Side-chain preferences of a minibinder against an ATP synthase delta/epsilon domain

The target is a protein from unclassified Candidatus Saccharibacteria that contains the N-terminal domain of the ATP synthase F1 delta/epsilon subunit. Its site is a surface of β-strands and adjoining loops, bearing both nonpolar and charged side chains.

Target sequence: MSPDQTMQVKVFAPFKVYYEGPAKSLSGVNDTGPFDILAGHKNFMSLLKPGELAVTTPDHREIKLPIKRGVMHVKADKITVFLDV

The starting design is a helical minibinder of 92 residues: SDETDEEIDELLDDIKDFMKKKKVTFKSFLKSLRKIFKDEKNKGAITVMGLYIIGVIQGDDDILKDVVDIIKKNKIKVNLKNILKTLKKEFQ

In silico complex, binder last:
Amino acid sequence: MSPDQTMQVKVFAPFKVYYEGPAKSLSGVNDTGPFDILAGHKNFMSLLKPGELAVTTPDHREIKLPIKRGVMHVKADKITVFLDV
Amino acid sequence: SDETDEEIDELLDDIKDFMKKKKVTFKSFLKSLRKIFKDEKNKGAITVMGLYIIGVIQGDDDILKDVVDIIKKNKIKVNLKNILKTLKKEFQ
């Protein structure tokens, strides 16, 4: 992964934004099991299973969110996660 | 479903327009979808319709194009007529 590559991530629900900003990675669980998304990832839509959604920021902090369900869209280094589906 | 691309566009517009006209919120829409599609085999339809409305609200053309492509190519079965009918019944 190049040191300049980041993604733009938004994780939200109808009345709350849990995170919006740059990220080096996002991880969670879907039907295939645990997954990690980094810059350059192919286009992708998924339901998210109960578990931990984790966003790693460019300054190396980890934002960990316990979730029940969600939907995720990945395209062109942009990730949109909507929770509570 | 055997709907043409034009019919799919019209149904999606009808759903969007109905939600605007009746002031159906995103929260209420998702609650209605979850009630309609409780069965696990309908998770694809919930994913697609949830993302469609998110794309509309956020003005996100990348999400909208991906969702419409999935519906038109029948990659995930989404019964748009049933969704619209149920919304009209619930929010009349």
């Amino acid at each position: 992964m190049s040191p300049d590559q980041t993604m733009q991530v938004k994780v939200f629900a109808p009345f709350k934004v849990y995170y919006e900003g740059p990220a080096k990675s996002l991880s969670g669980v879907n039907d295939t099991g645990p997954f990690d998304i980094l810059a350059g990832h192919k286009n992708f839509m998924s339901l998210l299973k109960p578990g931990e959604l984790a966003v790693t920021t460019p300054d190396h902090r980890e934002i960990k969110l316990p979730i029940k369900r969600g939907v995720m869209h990945v395209k062109a280094d942009k990730i949109t996660v909507f929770l509570d589906v | 479903s055997d709907e043409t691309d034009e019919e799919i566009d019209e149904l999606l517009d009808d759903i969007k327009d109905f939600m605007k006209k009746k002031k159906v919120t995103f929260k209420s829409f998702l609650k209605s979808l979850r009630k309609i599609f409780k069965d696990e085999k309908n998770k694809g339809a919930i994913t697609v319709m949830g993302l469609y409305i998110i794309g509309v609200i956020q003005g996100d053309d990348d999400i909208l194009k991906d969702v419409v492509d999935i519906i038109k190519k029948n990659k995930i079965k989404v019964n748009l007529k049933n969704i619209l009918k149920t919304l009209k019944k619930e929010f009349q």

Nothing here is measured, as structures and outcomes alike come from computational prediction. Each variant is made from the best design so far and compared with it, and its changes are carried forward only where stated.

The first variant, p.Ile54Trp, alters a binder residue in helix 3 that rests against target Phe82. With this change, the predicted complex stays about as stable as before. The binder shifts and the tryptophan meets target Lys10, Phe12 and Thr80, but a salt bridge to target Lys75 is lost, so gains and losses may cancel.

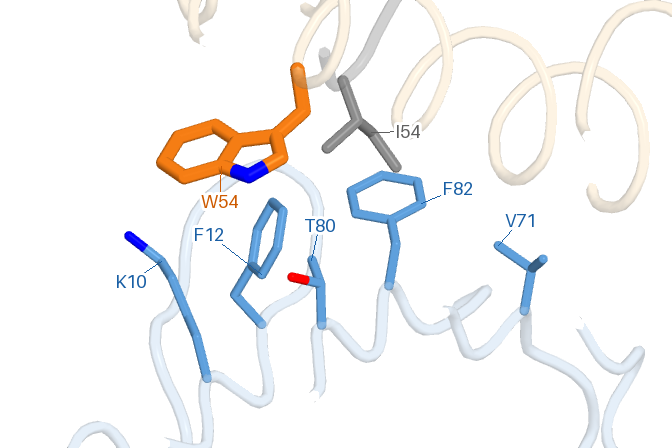
The p.Ile54Trp change beside target Lys10, Phe12, Thr80 and Phe82, with the old side chain gray, the new one orange and target residues blue. Dashes in these pictures mark polar contacts in a single prediction; the text counts only contacts that most of the models share.

In p.Arg34Ile/p.Lys43Glu/p.Asp62Gln, the original arginine in helix 2 hydrogen-bonds to the backbone of target Val85, close to the like charge of target Arg69. The lysine in helix 3 lies against target Leu47, and the aspartate in helix 4 grazes target His73 and Lys75. What happens to predicted binding is that it goes down. No reliable arrangement of the complex emerges, and the loss cannot be assigned to one change.

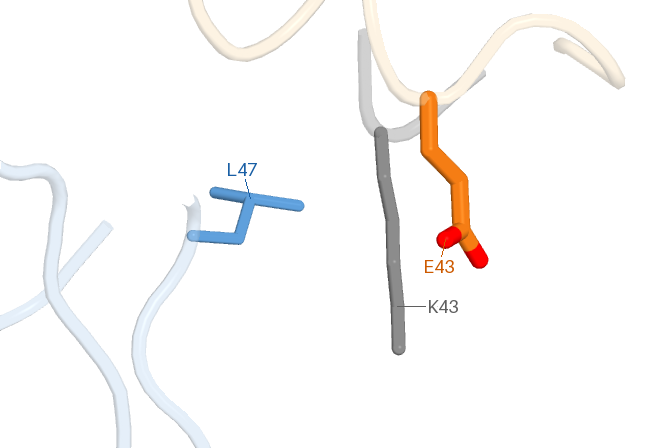
The p.Lys43Glu change near target Leu47, overlaid on the earlier design's pose.

The change p.Leu30Glu replaces a helix 2 leucine that has no consistent target contact. Its computed effect is to weaken binding. The glutamate's contacts are uncertain, but a carboxylate may be costly to shield from water near a partly nonpolar surface.

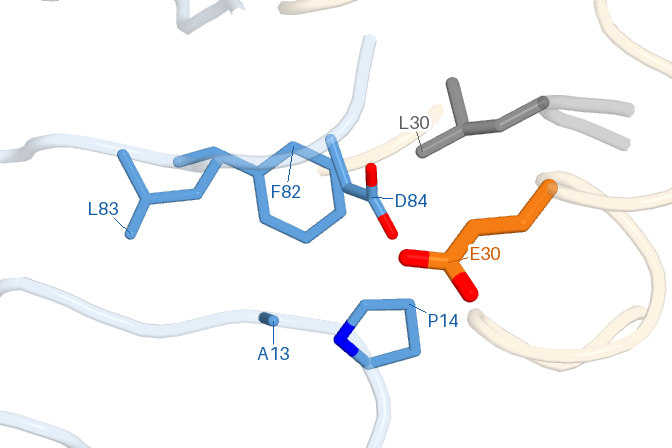
The p.Leu30Glu change near target Pro14, Phe82 and Asp84, overlaid on the earlier design's pose.

Variant p.Arg34Ile/p.Ile63Ser/p.Val67Ile combines replacement of the arginine bonded to target Val85 with two changes in helix 4. There, binder Ile63 sits against target His73 and Thr80, and binder Val67 brushes target Met45. Relative to the best design so far, the modelled interaction is weaker. The binder cannot be placed with confidence, and loss of either the arginine's hydrogen bond or the isoleucine's nonpolar surface could contribute.

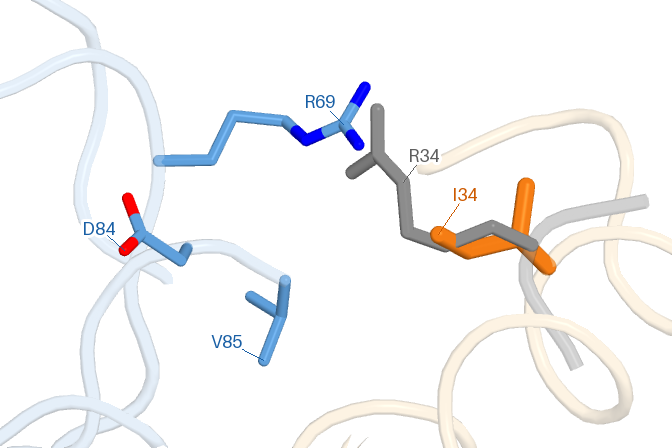
The p.Arg34Ile change with target Arg69, Asp84 and Val85.

In p.Lys27Ile/p.Asp66Trp/p.Val67Ile, the helix 2 lysine has no persistent partner and the valine only skims target Met45. The helix 4 aspartate hydrogen-bonds to target His73 and forms a salt bridge with target Lys75. Predicted recognition of the target is poorer in this variant. Its geometry is unresolved, but trading the aspartate's polar pairings for a bulky ring is one plausible cause.

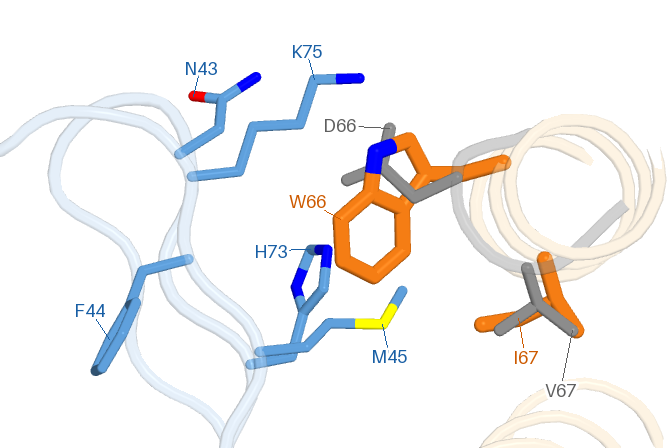
The p.Asp66Trp/p.Val67Ile changes near target Met45, His73 and Lys75, overlaid on the earlier design's pose.

Variant p.Arg34Leu/p.Asp62Leu/p.Ile63Met replaces the arginine bonded to target Val85, the aspartate at the edge of target His73 and Lys75, and the isoleucine on target His73 and Thr80. The prediction for binding is a loss. No dependable contacts are available to explain it. All three variants lacking binder Arg34 fare worse, but none changes it alone.

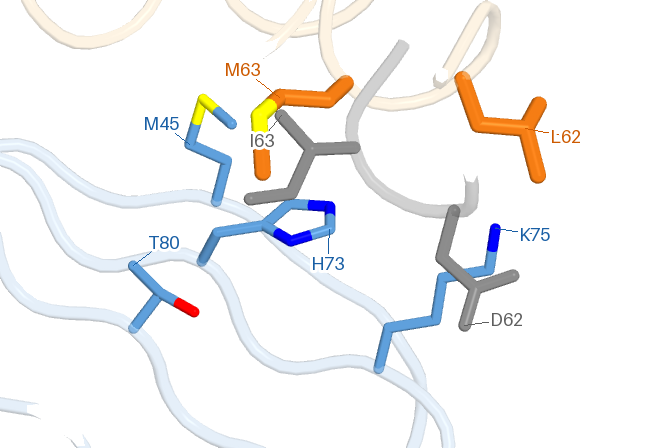
The p.Asp62Leu/p.Ile63Met changes with target Met45, His73, Lys75 and Thr80.

The change p.Gln58Val replaces a helix 3 glutamine that hydrogen-bonds to target Lys10. The modelled complex holds about as well as before. Valine leans on target Phe12 instead, suggesting that a small nonpolar contact can stand in for the hydrogen bond.

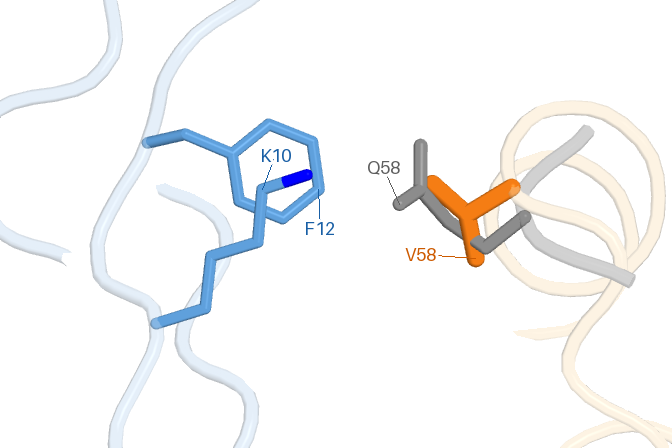
The p.Gln58Val change with target Lys10 and Phe12.

Variant p.Leu30Ser returns to the helix 2 leucine that lacks a regular partner. Predicted binding goes up, and this becomes the best design so far. Serine fits against target Pro14, while binder Phe26 gains target Phe12 and binder Leu33 gains target Val85. Binder Arg34 is also no longer close to the like charge of target Arg69. Given the glutamate result, the likely benefit is a small, uncharged side chain that lets the helix settle.

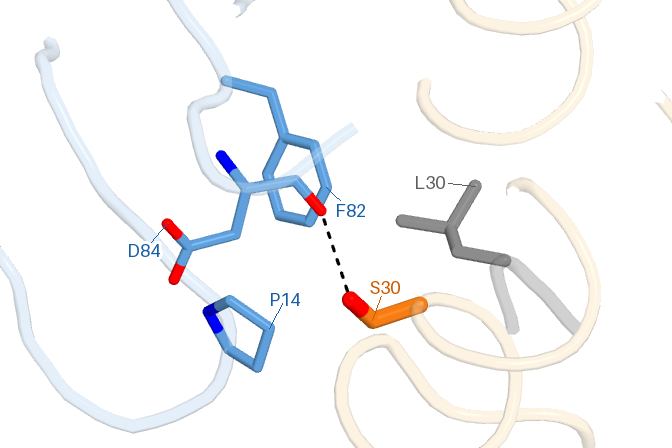
The p.Leu30Ser change with target Pro14, Phe82 and Asp84.

With serine retained, p.Leu51Trp alters a helix 3 leucine nestled among target Met45, Val71, Met72 and His73. Its computed effect is to weaken binding greatly. No trustworthy placement results, probably because the indole is too large for a space that leucine already fills.

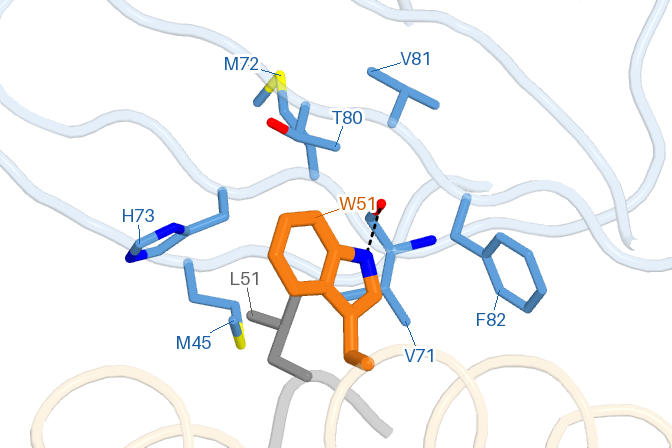
The p.Leu51Trp change with target Met45, Val71, Met72, His73 and Phe82.

One helical turn away, p.Thr47Asp replaces a threonine lying against target Ser46. Relative to the best design so far, the predicted interaction is much weaker. The new contacts are unknown, but an unpaired charge is probably ill suited to the neighbourhood of target Leu47 and Val71.

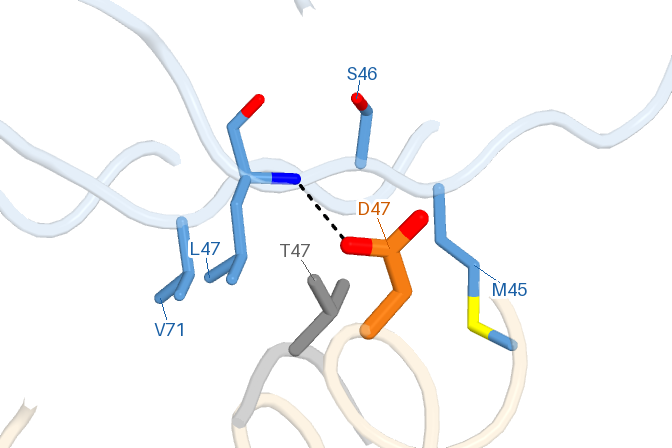
The p.Thr47Asp change with target Met45, Ser46, Leu47 and Val71.

The change p.Lys27Met concerns a lysine that, in the current design, rests on target Phe15. Modelled recognition of the target is essentially unchanged. Methionine meets the same ring, and binder Gln58 picks up target Phe12. The contact at binder position 27 may need only a flexible nonpolar stretch, which both side chains supply.

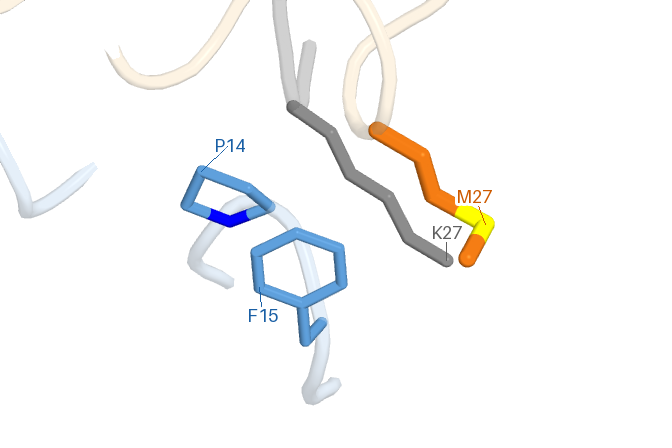
The p.Lys27Met change with target Pro14 and Phe15.

In p.Leu33Tyr/p.Lys43Ala/p.Gly44Glu, the helix 2 leucine touches target Val85. The lysine contacts target Leu47 and now forms a salt bridge with target Asp31, while the adjacent glycine has no stable contact. The prediction for binding is a large gain, and all three changes are carried forward.

The binder shifts, with the tyrosine lying against target Pro14 and Phe82 and hydrogen-bonding to target Asp84. The glutamate takes over target Leu47, and the alanine just reaches target Arg69. Binder Phe26 leaves target Pro14 and Phe82 for target Ala13, Phe15 and Lys16, and binder Lys27 loses target Phe15. Tyrosine plausibly suits a nonpolar patch bordered by a carboxylate, although the credit belongs to the three changes together.

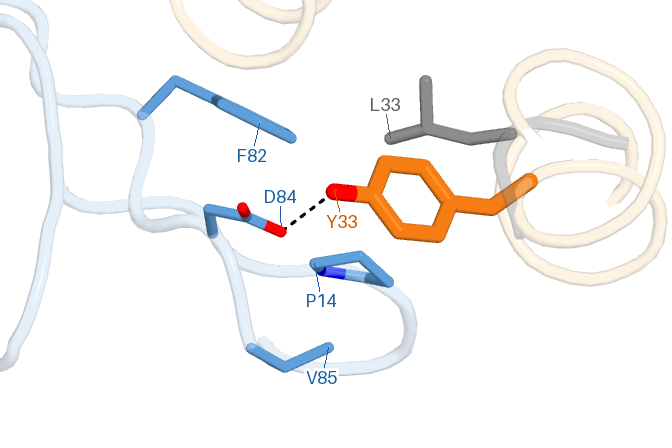
The p.Leu33Tyr change with target Pro14, Phe82, Asp84 and Val85, the old binder overlaid on the new pose.

Variant p.Thr47Phe/p.Gly50Leu/p.Ile63Leu alters the threonine, now against target Arg69, Gly70 and Val71, a helix 3 glycine that grazes target Phe82, and the isoleucine on target His73 and Thr80. Owing to these changes, the predicted complex weakens sharply. Its arrangement is uncertain, but added bulk at binder positions 47 and 50 may hold helix 3 away from the strands.

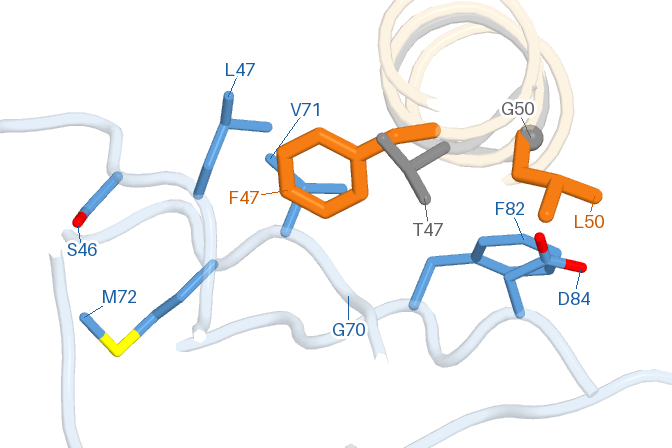
The p.Thr47Phe/p.Gly50Leu changes near target Leu47, Gly70, Val71 and Phe82, overlaid on the earlier design's pose.

In p.Gly50Ser/p.Leu51Ile/p.Val67Lys, the glycine again borders target Phe82, the leucine contacts target Met45, Val71, Thr80 and Phe82, and the valine rests on target Met45. Computed binding goes down steeply. No reliable structure separates the possible causes, which include crowding by serine, the different branching of isoleucine and a charge beside the target's methionine.

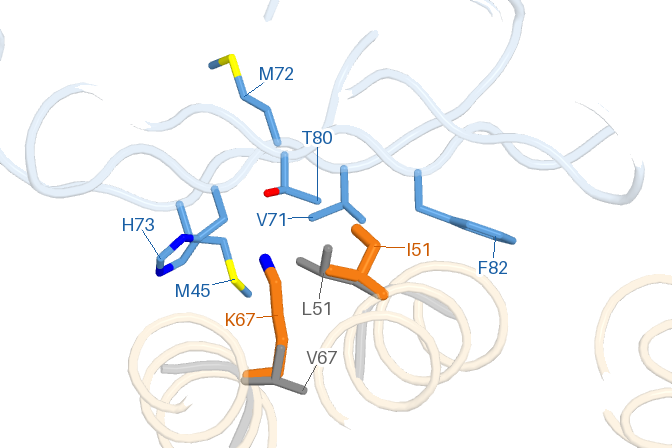
The p.Leu51Ile/p.Val67Lys changes with target Met45, Val71, His73, Thr80 and Phe82.

The change p.Ile70Phe replaces a helix 4 isoleucine that touches target Met45. Relative to the best design so far, the predicted interaction is much stronger, and the change is kept. Phenylalanine preserves that contact and also reaches target Leu47, so the larger ring probably covers more of this nonpolar patch.

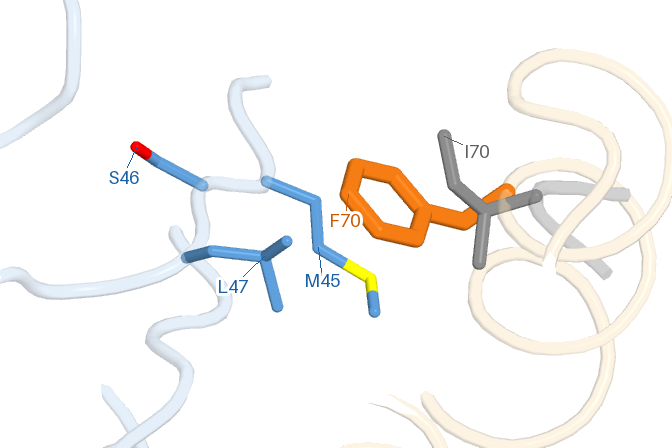
The p.Ile70Phe change with target Met45, Ser46 and Leu47.

Variant p.Phe26Trp/p.Phe29Ile/p.Ala43Tyr alters two rings in helix 2 and the alanine that skims target Arg69. Binder Phe26 lies among target Phe12, Ala13, Phe15, Lys16 and Val17, and binder Phe29 meets target Phe82. Predicted recognition of the target is poorer. Tryptophan contacts target Phe12, Ala13 and Phe82 and hydrogen-bonds to the backbone of that alanine, but gives up target Phe15, Lys16 and Val17. The isoleucine makes no lasting contact, and the tyrosine lies along target Arg69. The lost packing may outweigh the additions, though no change is tested alone.

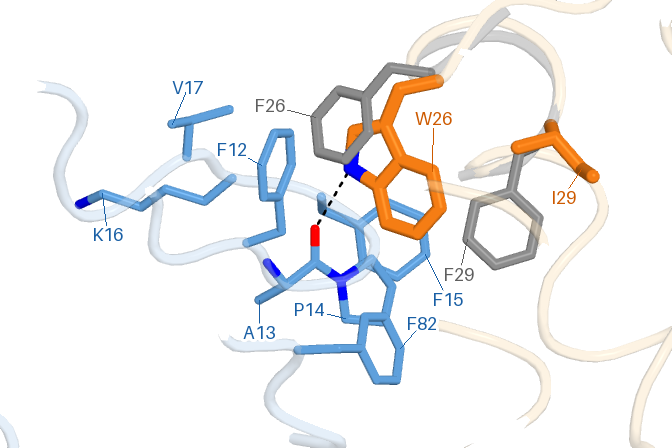
The p.Phe26Trp/p.Phe29Ile changes with target Phe12, Ala13, Phe15, Lys16, Val17 and Phe82.

The best design overall carries p.Leu30Ser/p.Leu33Tyr/p.Lys43Ala/p.Gly44Glu/p.Ile70Phe. It is predicted to bind far better than the starting design, and its interface is modelled with confidence.

Its sequence is: SDETDEEIDELLDDIKDFMKKKKVTFKSFSKSYRKIFKDEKNAEAITVMGLYIIGVIQGDDDILKDVVDFIKKNKIKVNLKNILKTLKKEFQ

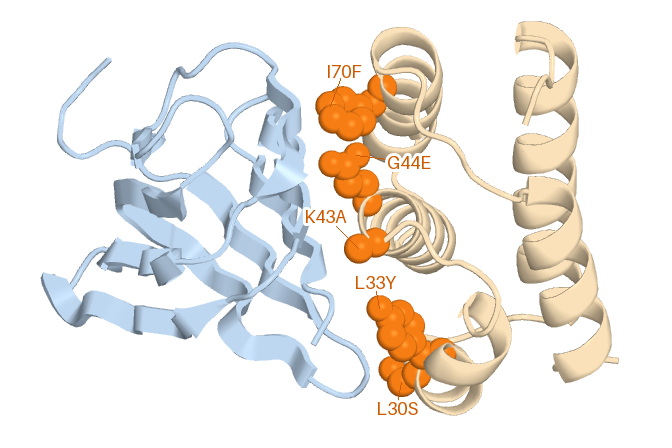
The whole final complex, with the target pale blue, the binder pale orange and side chains that differ from the start as orange spheres.

The predictions favor a binder that covers the target's nonpolar surface with side chains of well-matched size. At the centre, binder Leu51 meets target Met45, Val71, Thr80 and Phe82, supported by binder Ile54 and Ile63 and by the compact, uncharged Thr47 and Gly50. Aromatic rings suit the flanks: binder Phe70 spans target Met45 and Leu47, while binder Phe26, Phe29 and Tyr33 cover target Phe82 and the segment from Phe12 to Val17. A small neutral residue is preferred at binder position 30, against target Pro14.

Polar partners complete the modelled interface. Binder Tyr33 hydrogen-bonds to target Asp84, and binder Asp60, Asp62 and Asp66 pair with target Lys78, Lys75 and His73, respectively. Binder positions 27, 54 and 58 each tolerate the one change tried there alone. The predictions disfavor negative charge at binder positions 30 and 47 and tryptophan at 51. Less certainly, because the evidence comes from combined changes, they also argue against bulk at binder positions 47 and 50, charge at 67, and replacing binder Asp66 or the Phe26 and Phe29 pair.